# Mutating a nanobody against a Methanosarcina PKD domain protein

The surface covered by the binder lay mostly on β-strands near the C-terminal end of the target, a PKD domain-containing protein from Methanosarcina. There, a few hydrophobic side chains sat among acidic and basic ones. The binder was a 121-residue nanobody. None of these designs was made or assayed, so all structures and binding effects are predictions.

Target sequence: MKKRQIYVYNISDSTEIKITPDNLSQQRPDIYGDRIVWQDQRNGNLDIFMYNLSIQKEIQITTSRLLQDCPVIYRDRILWYNNGKYGNYIHMCTISLKGSRMPVANFSANVTSGCCPLSVQFTDLSENSTEWKWDFGDNAYSADRNPVHTYNNAGVYTVSLIVKNENGTDAEKRSKYISVSSSNDKKD

Starting nanobody: QVQLVESGGGLVQAGGSLRLSCAASGFTSPVWRMEWYRQAPGKEREGVAPINLSGHGTRYADSVKGRFTISRDNAKNTVYLQMNSLKPEDTAVYYCNVHVFVGEWTIGEYWGQGTQVTVSA

Folding the sequences together gives this model.
């Protein structure tokens, strides 16, 4: 028995990805934006599944013991047939797009150079994050969103920020981001 | 085990193009960041461009801006560097660098062996 799979081709960069498992048969895909829906027989009956390209996650849409087939998606709506005891009817669900995005790490600093001791205000510029971990490059760390960190020693420091939400984790790293010089020798 | 395989280097005349690739395999966690670095003879290794998992966050070294393009294929765990309008000063060993989450809040960093790019006048 041939196994049918769902592929996504990105016209802009000529890339192709397979989004469905090899050992299953998936049919009748439809797409809107970054979301693909299809009918899938993995549970013994046909159910509707969705793949969200933005967060790279598969979501099962229908859980009923009925047969669900012929999905279409437009904007935040998915329609399909329910094949029920008393006939077929069209069903719709509305997808919430809130909380469906991966975090995107980013940050800035108020200064990137100065004499020790140097106090730096770091600012979180991340999107969709709910947790933070800073690595200041001098073996100090913080879980604050917008920490102030003081560098007591001269050096060049790499700064990293890891951010998380319920969908996943992202990080940003800026190599040799903070340059701390000694005070003028005359001032010591 | 974990491997980074760079390819696509070689000898090319000035004004030519090359496409480097680096295939990452053996990782059990997503490779959230892939980078290209280069090291010219007698010089320190310098960053060329990074790219994060979602394809955003690219930043090019000033010396390559407008000529090089970084991209990645997440399904193949592969990063590419399209190098156009090559100049003799682009001659270097090009290194692939990847970052993975090896714990909840812990980053692992891995380097490839490098691929030689030589641009003749």

Numbering runs sequentially along each chain and follows no antibody scheme. All mutations were in the binder. Each mutant was built on and compared with the current lead, initially the starting nanobody.

## 1. H99Y, E104D, W105H, E109H

All four positions lay in CDR3. H99 grazed target K173, and E109 formed a salt bridge with it. E104 paired with target K164 but sat near the like-charged E131. W105 lay against target E131, W132, K133, I162 and K164, with a backbone hydrogen bond to K133.

Predicted affinity for this mutant was compromised. No reliable binding mode emerged. Histidine offers much less surface than tryptophan, a plausible cost, but the four effects could not be separated.

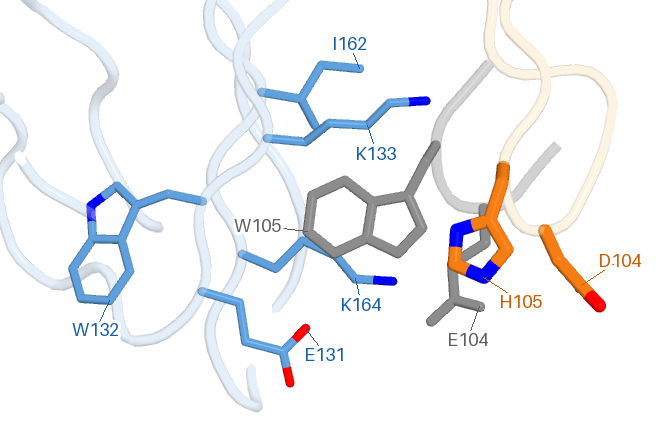
W105H and E104D laid onto the earlier pose by target E131, W132, K133, I162 and K164, with old side chains gray, new ones orange and target residues blue. The close-ups each come from a single predicted structure, whose polar contacts are dashed; some don't hold up in repeat predictions, and the text doesn't count them.

## 2. L53S, W105V

L53 in CDR2 only brushed target Q56, whereas W105 covered the patch around target K133 and I162.

With these mutations, predicted affinity fell. The binder could not be placed with confidence. Since L53 contributed little contact, the likelier cause was exchanging a broad indole for a short, branched valine.

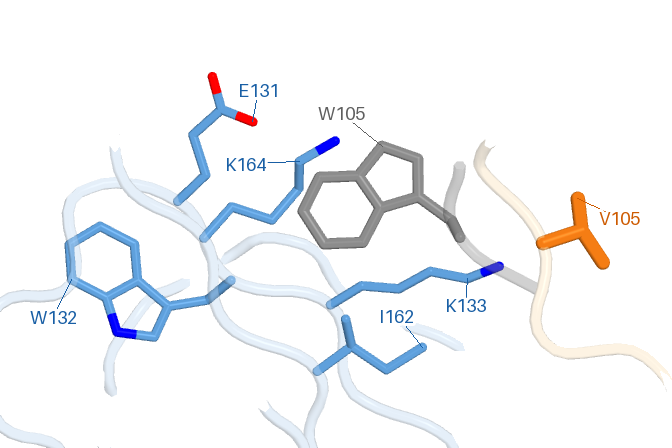
W105V laid onto the earlier pose beside target W132, K133 and I162.

## 3. W105K, E109D

W105 rested partly on target K133 and K164, and E109 paired with target K173.

Computed affinity decreased relative to the current lead, and the binding geometry was uncertain. A lysine at 105 would bring positive charge near two target lysines, while the shorter aspartate might not reach K173.

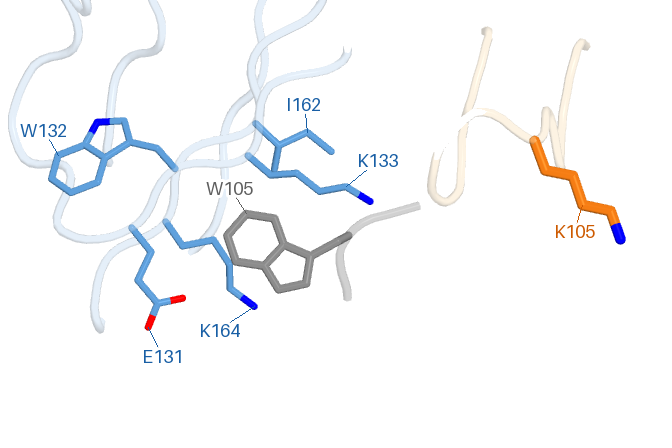
W105K laid onto the earlier pose near target E131, K133 and K164.

## 4. L53F, E109K

L53 had only its glancing contact with target Q56, and E109 its salt bridge to target K173.

In a word, the prediction was worse. No dependable complex was obtained. Charge reversal at 109 could have turned attraction into repulsion, though the bulkier phenylalanine might also have interfered.

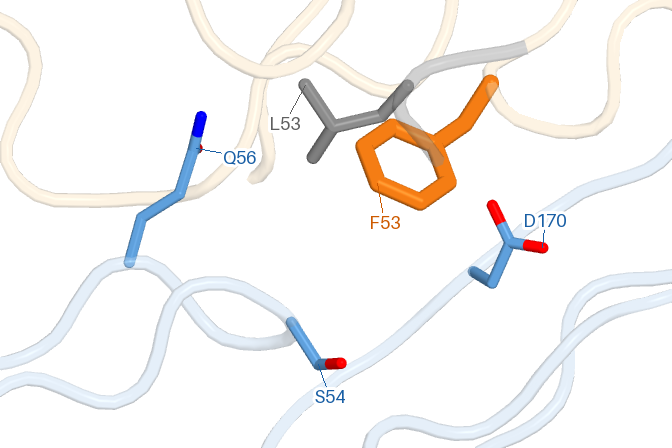
L53F with target S54, Q56 and D170.

## 5. P30Q, L53R, E104Q, T106S

P30 in CDR1 had no lasting target contact. L53 skimmed target Q56, and T106 in CDR3 skimmed I162. E104 bridged to target K164, close to the acidic E131.

Predicted affinity improved, and this mutant became the current lead with all four mutations. R53 formed a salt bridge with target D170. Q104 gave up the charge pair and the proximity of like charges, and made a backbone hydrogen bond to K164. Q30 made no steady contact, and S106 still only grazed I162. The new salt bridge was a plausible contributor, but no mutation was isolated.

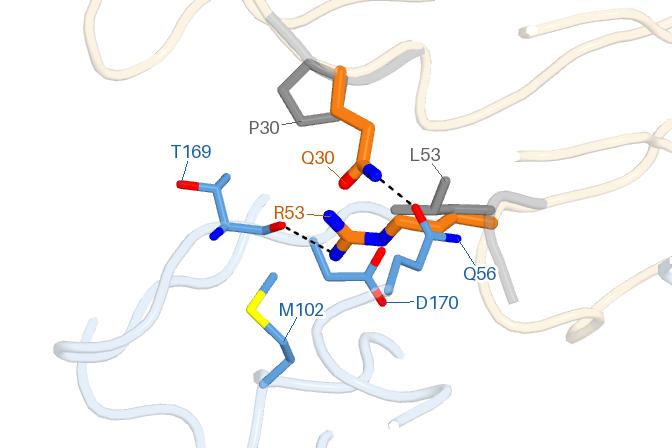
L53R and P30Q, with the old binder laid onto the new pose, near target Q56, M102, T169 and D170.

## 6. R53G, Q104E

R53 was paired with target D170, and Q104 had a backbone hydrogen bond to target K164.

These changes lowered the modelled affinity. G53 made only faint contact with target I17, L53 and Q56. E104 kept the backbone bond and recovered its salt bridge to K164, which apparently did not make up for removing the arginine.

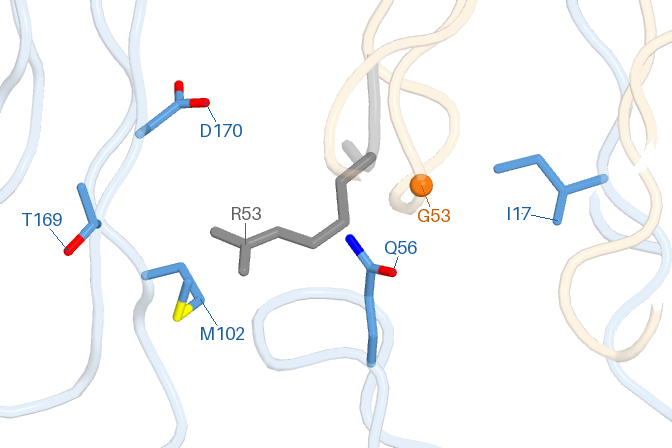
R53G with target I17, Q56, M102, T169 and D170.

## 7. H99Y, Q104E

In the current lead, H99 hydrogen-bonded to target K173, and Q104 to K164 through the backbone.

Predicted affinity increased, and both mutations were carried forward. Y99 kept a hydrogen bond to K173 and also lay against it, while E104 formed a salt bridge with K164. Tyrosine can suit a lysine by offering a ring to its aliphatic stem and a hydroxyl to polar groups. Both mutations had appeared in losing mutants, so the accompanying changes evidently mattered.

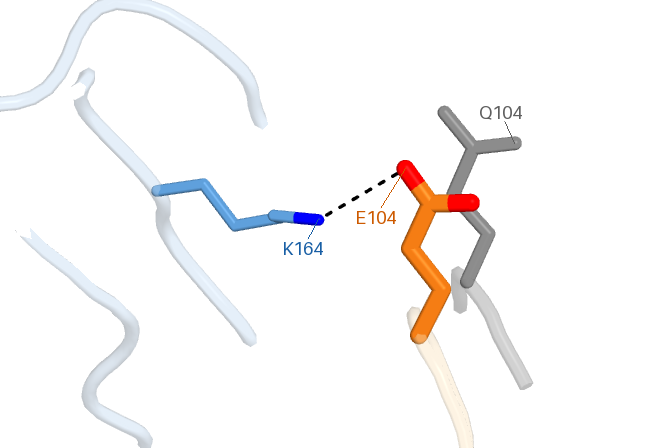
Q104E beside target K164.

## 8. S54L, F101H

S54 in CDR2 lightly touched target V104. F101 in CDR3 nestled against target I162, T169, D170 and A171.

The one-word forecast was worse, and by a wide margin. No trustworthy placement was found. A smaller, more polar ring probably suited the I162 and A171 surface poorly, although leucine could also have crowded position 54.

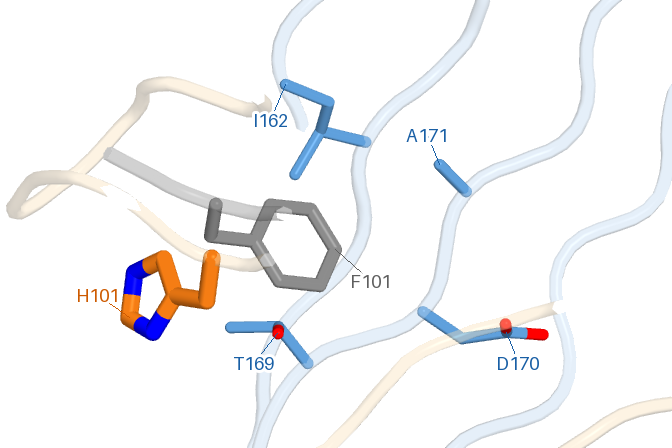
F101H with target I162, T169, D170 and A171.

## 9. S29F, Q30P, R53L, Y99N

S29 in CDR1 had no steady contact. In this lead, Q30 hydrogen-bonded to the target T169 backbone, R53 only brushed Q56, and Y99 both bonded to and lay against K173.

Predicted affinity was severely compromised. F29, P30 and L53 made no lasting contacts, and N99 scarcely reached K173. Binder E109 gained a salt bridge with K173, but this seemingly could not offset the interactions lost at 30 and 99.

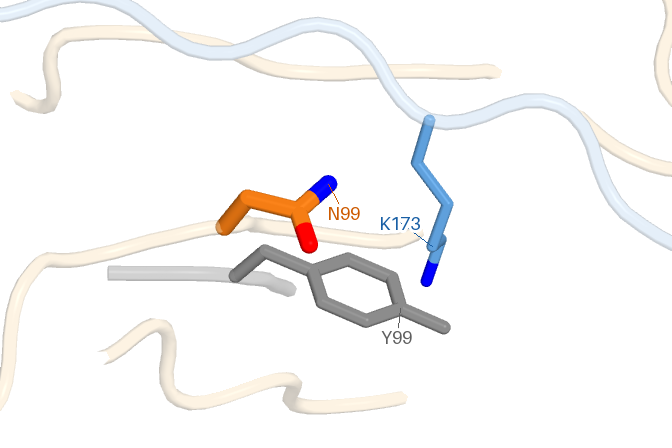
Y99N beside target K173.

## 10. Q30L, W105I

Q30 bonded to the target T169 backbone, and W105 spanned target E131, W132, K133, I162 and K164.

With this pair, computed affinity fell sharply. The binder shifted, I105 had no steady contact, and Y99 lost its hydrogen bond to target K173. L30 settled against target M102 and D170. Hydrophobicity alone seemed insufficient at 105, where the size and flatness of tryptophan probably mattered.

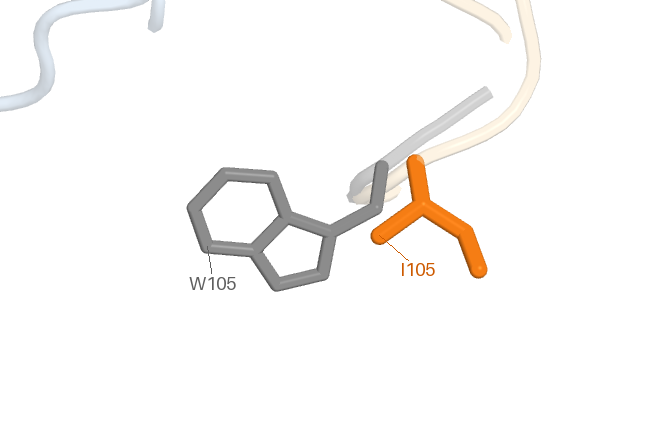
W105I, with the old binder laid onto the new pose and no target residue near enough to draw.

## 11. R53Y, Y99E

R53 grazed target Q56, and Y99 engaged target K173 through ring contact and a hydrogen bond.

Modelled affinity was far below that of the current lead. Y53 found no steady partner. E99 formed a salt bridge with K173, and binder framework residue E44 formed one with target K176. However, the binder moved, F101 lost contact with target I162, and W105 lost its backbone bond to K133. The new charge pairs apparently came at the expense of the CDR3 fit.

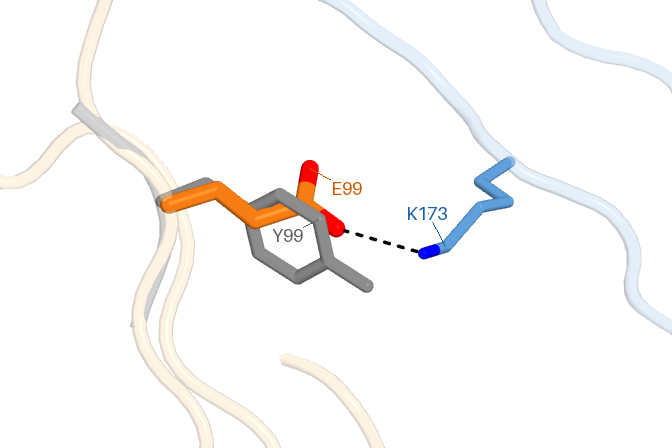
Y99E beside target K173, with the old binder laid onto the new pose.

## 12. Y99D, I107L

Y99 lay against and bonded to target K173, while I107 in CDR3 rested on target I162.

Put in one word, the predicted result was worse. D99 kept contact with K173 and formed a salt bridge to it, and L107 touched target I162 and A171. The binder shifted, adding a hydrogen bond from its Y37 to target S175 and salt bridges from its R59 and E109 to target E172 and K173, respectively. These added contacts did not explain the decline.

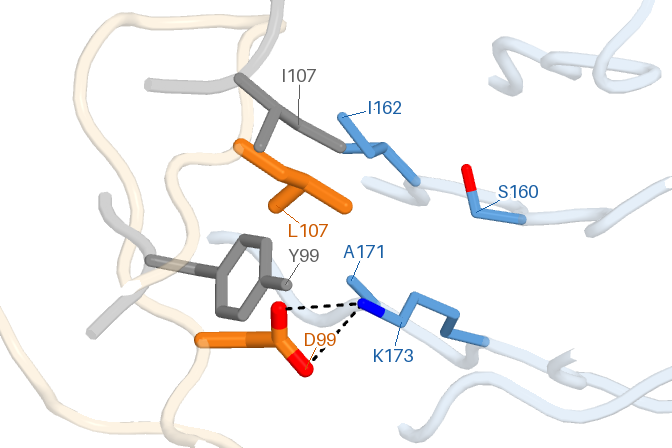
I107L and Y99D with target S160, I162, A171 and K173.

## 13. S54T, I107Y

S54 had marginal contact with target V104, and I107 sat against target I162.

Affinity was predicted to improve, and both mutations entered the current lead. Y107 kept the I162 contact and extended to target S160, both touching and hydrogen-bonding to it. T54 still only brushed V104. Binder R53 regained its salt bridge with target D170 and bonded to the P103 backbone. Tyrosine plausibly suited adjoining hydrophobic and polar residues, though threonine might have helped by repositioning CDR2.

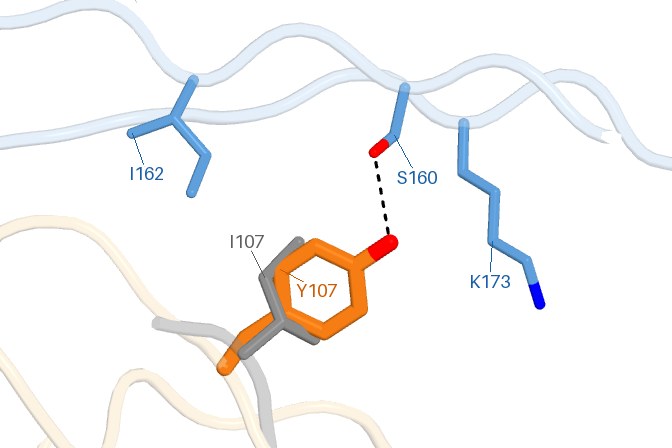
I107Y with target S160, I162 and K173.

## 14. N52T, F101Y

N52 in CDR2 hydrogen-bonded to target E172, and F101 fitted against target I162, T169, D170 and A171.

These mutations caused a large drop in predicted affinity, with no credible binding mode. The added hydroxyl may have been hard to accommodate at 101, and the shorter threonine may have missed E172. As with F101H, a second mutation obscured the cause.

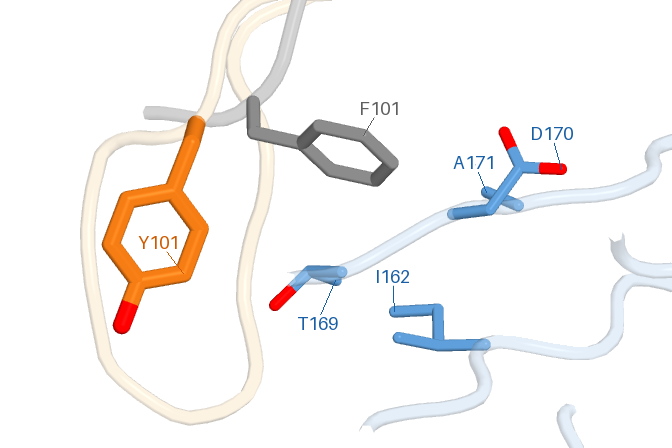
F101Y with target I162, T169, D170 and A171.

## 15. R53W, Y99F

R53 bridged to target D170 and bonded to the P103 backbone. Y99 touched and hydrogen-bonded to target K173.

Expected affinity decreased relative to the current lead. W53 lay against target M102 and hydrogen-bonded to D170, without the charge pair or the P103 bond. F99 kept its K173 contact but not the hydrogen bond. Binder E35 gained a salt bridge with K173, while binder W32 lost contact with it. The lost polar interactions probably outweighed the gains.

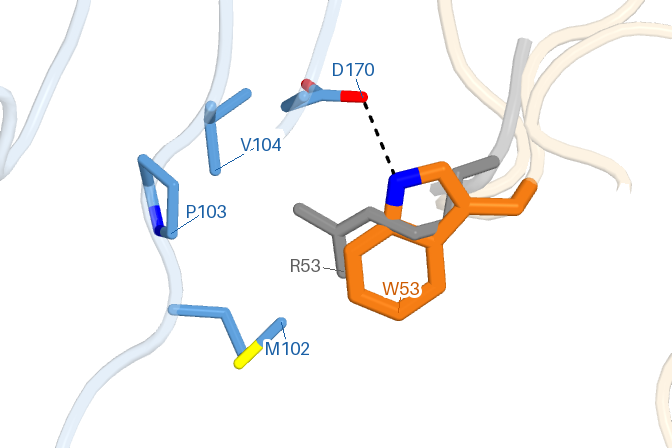
R53W with target M102, P103, V104 and D170.

## The best design and what the target favors

Mutant 13 was the best overall. It carried P30Q, L53R, S54T, H99Y, T106S and I107Y, with E104 restored. Its predicted binding was far better than that of the start, and its modelled interface was moderately confident.

Final nanobody: QVQLVESGGGLVQAGGSLRLSCAASGFTSQVWRMEWYRQAPGKEREGVAPINRTGHGTRYADSVKGRFTISRDNAKNTVYLQMNSLKPEDTAVYYCNVYVFVGEWSYGEYWGQGTQVTVSA

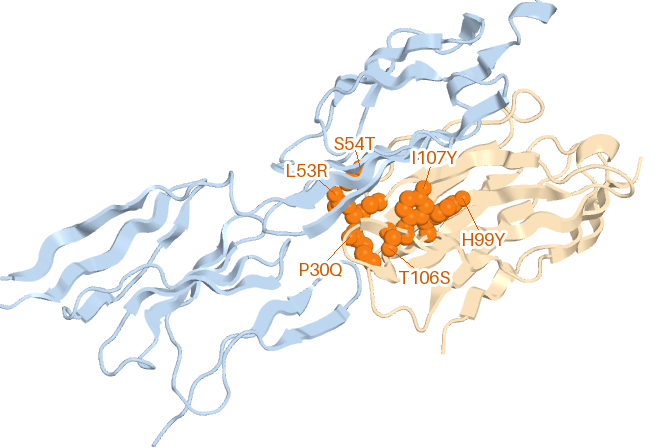
The final complex, with the target pale blue, the binder pale orange and side chains that differ from the start as orange spheres.

The predictions favored an aromatic CDR3 around target I162: tryptophan at binder position 105, phenylalanine at 101, and tyrosine at 107 reaching target S160. At 99 they favored tyrosine, combining ring contact and a hydrogen bond with target K173. Binder W32 added contact along target A171, E172 and K173.

Around these aromatics, the models favored complementary charges and hydrogen bonds. Binder R53 paired with target D170, and binder E104 with target K164. Binder R33, N52 and R59 converged on target E172, and binder H56 bonded to the target A105 backbone.

The predictions argued against replacing W105 with smaller or basic residues, making F101 more polar, removing the arginine at 53, or trading Y99 for an acid, even one that formed a salt bridge. Every mutant carried several mutations, so these preferences remain inferences from combinations.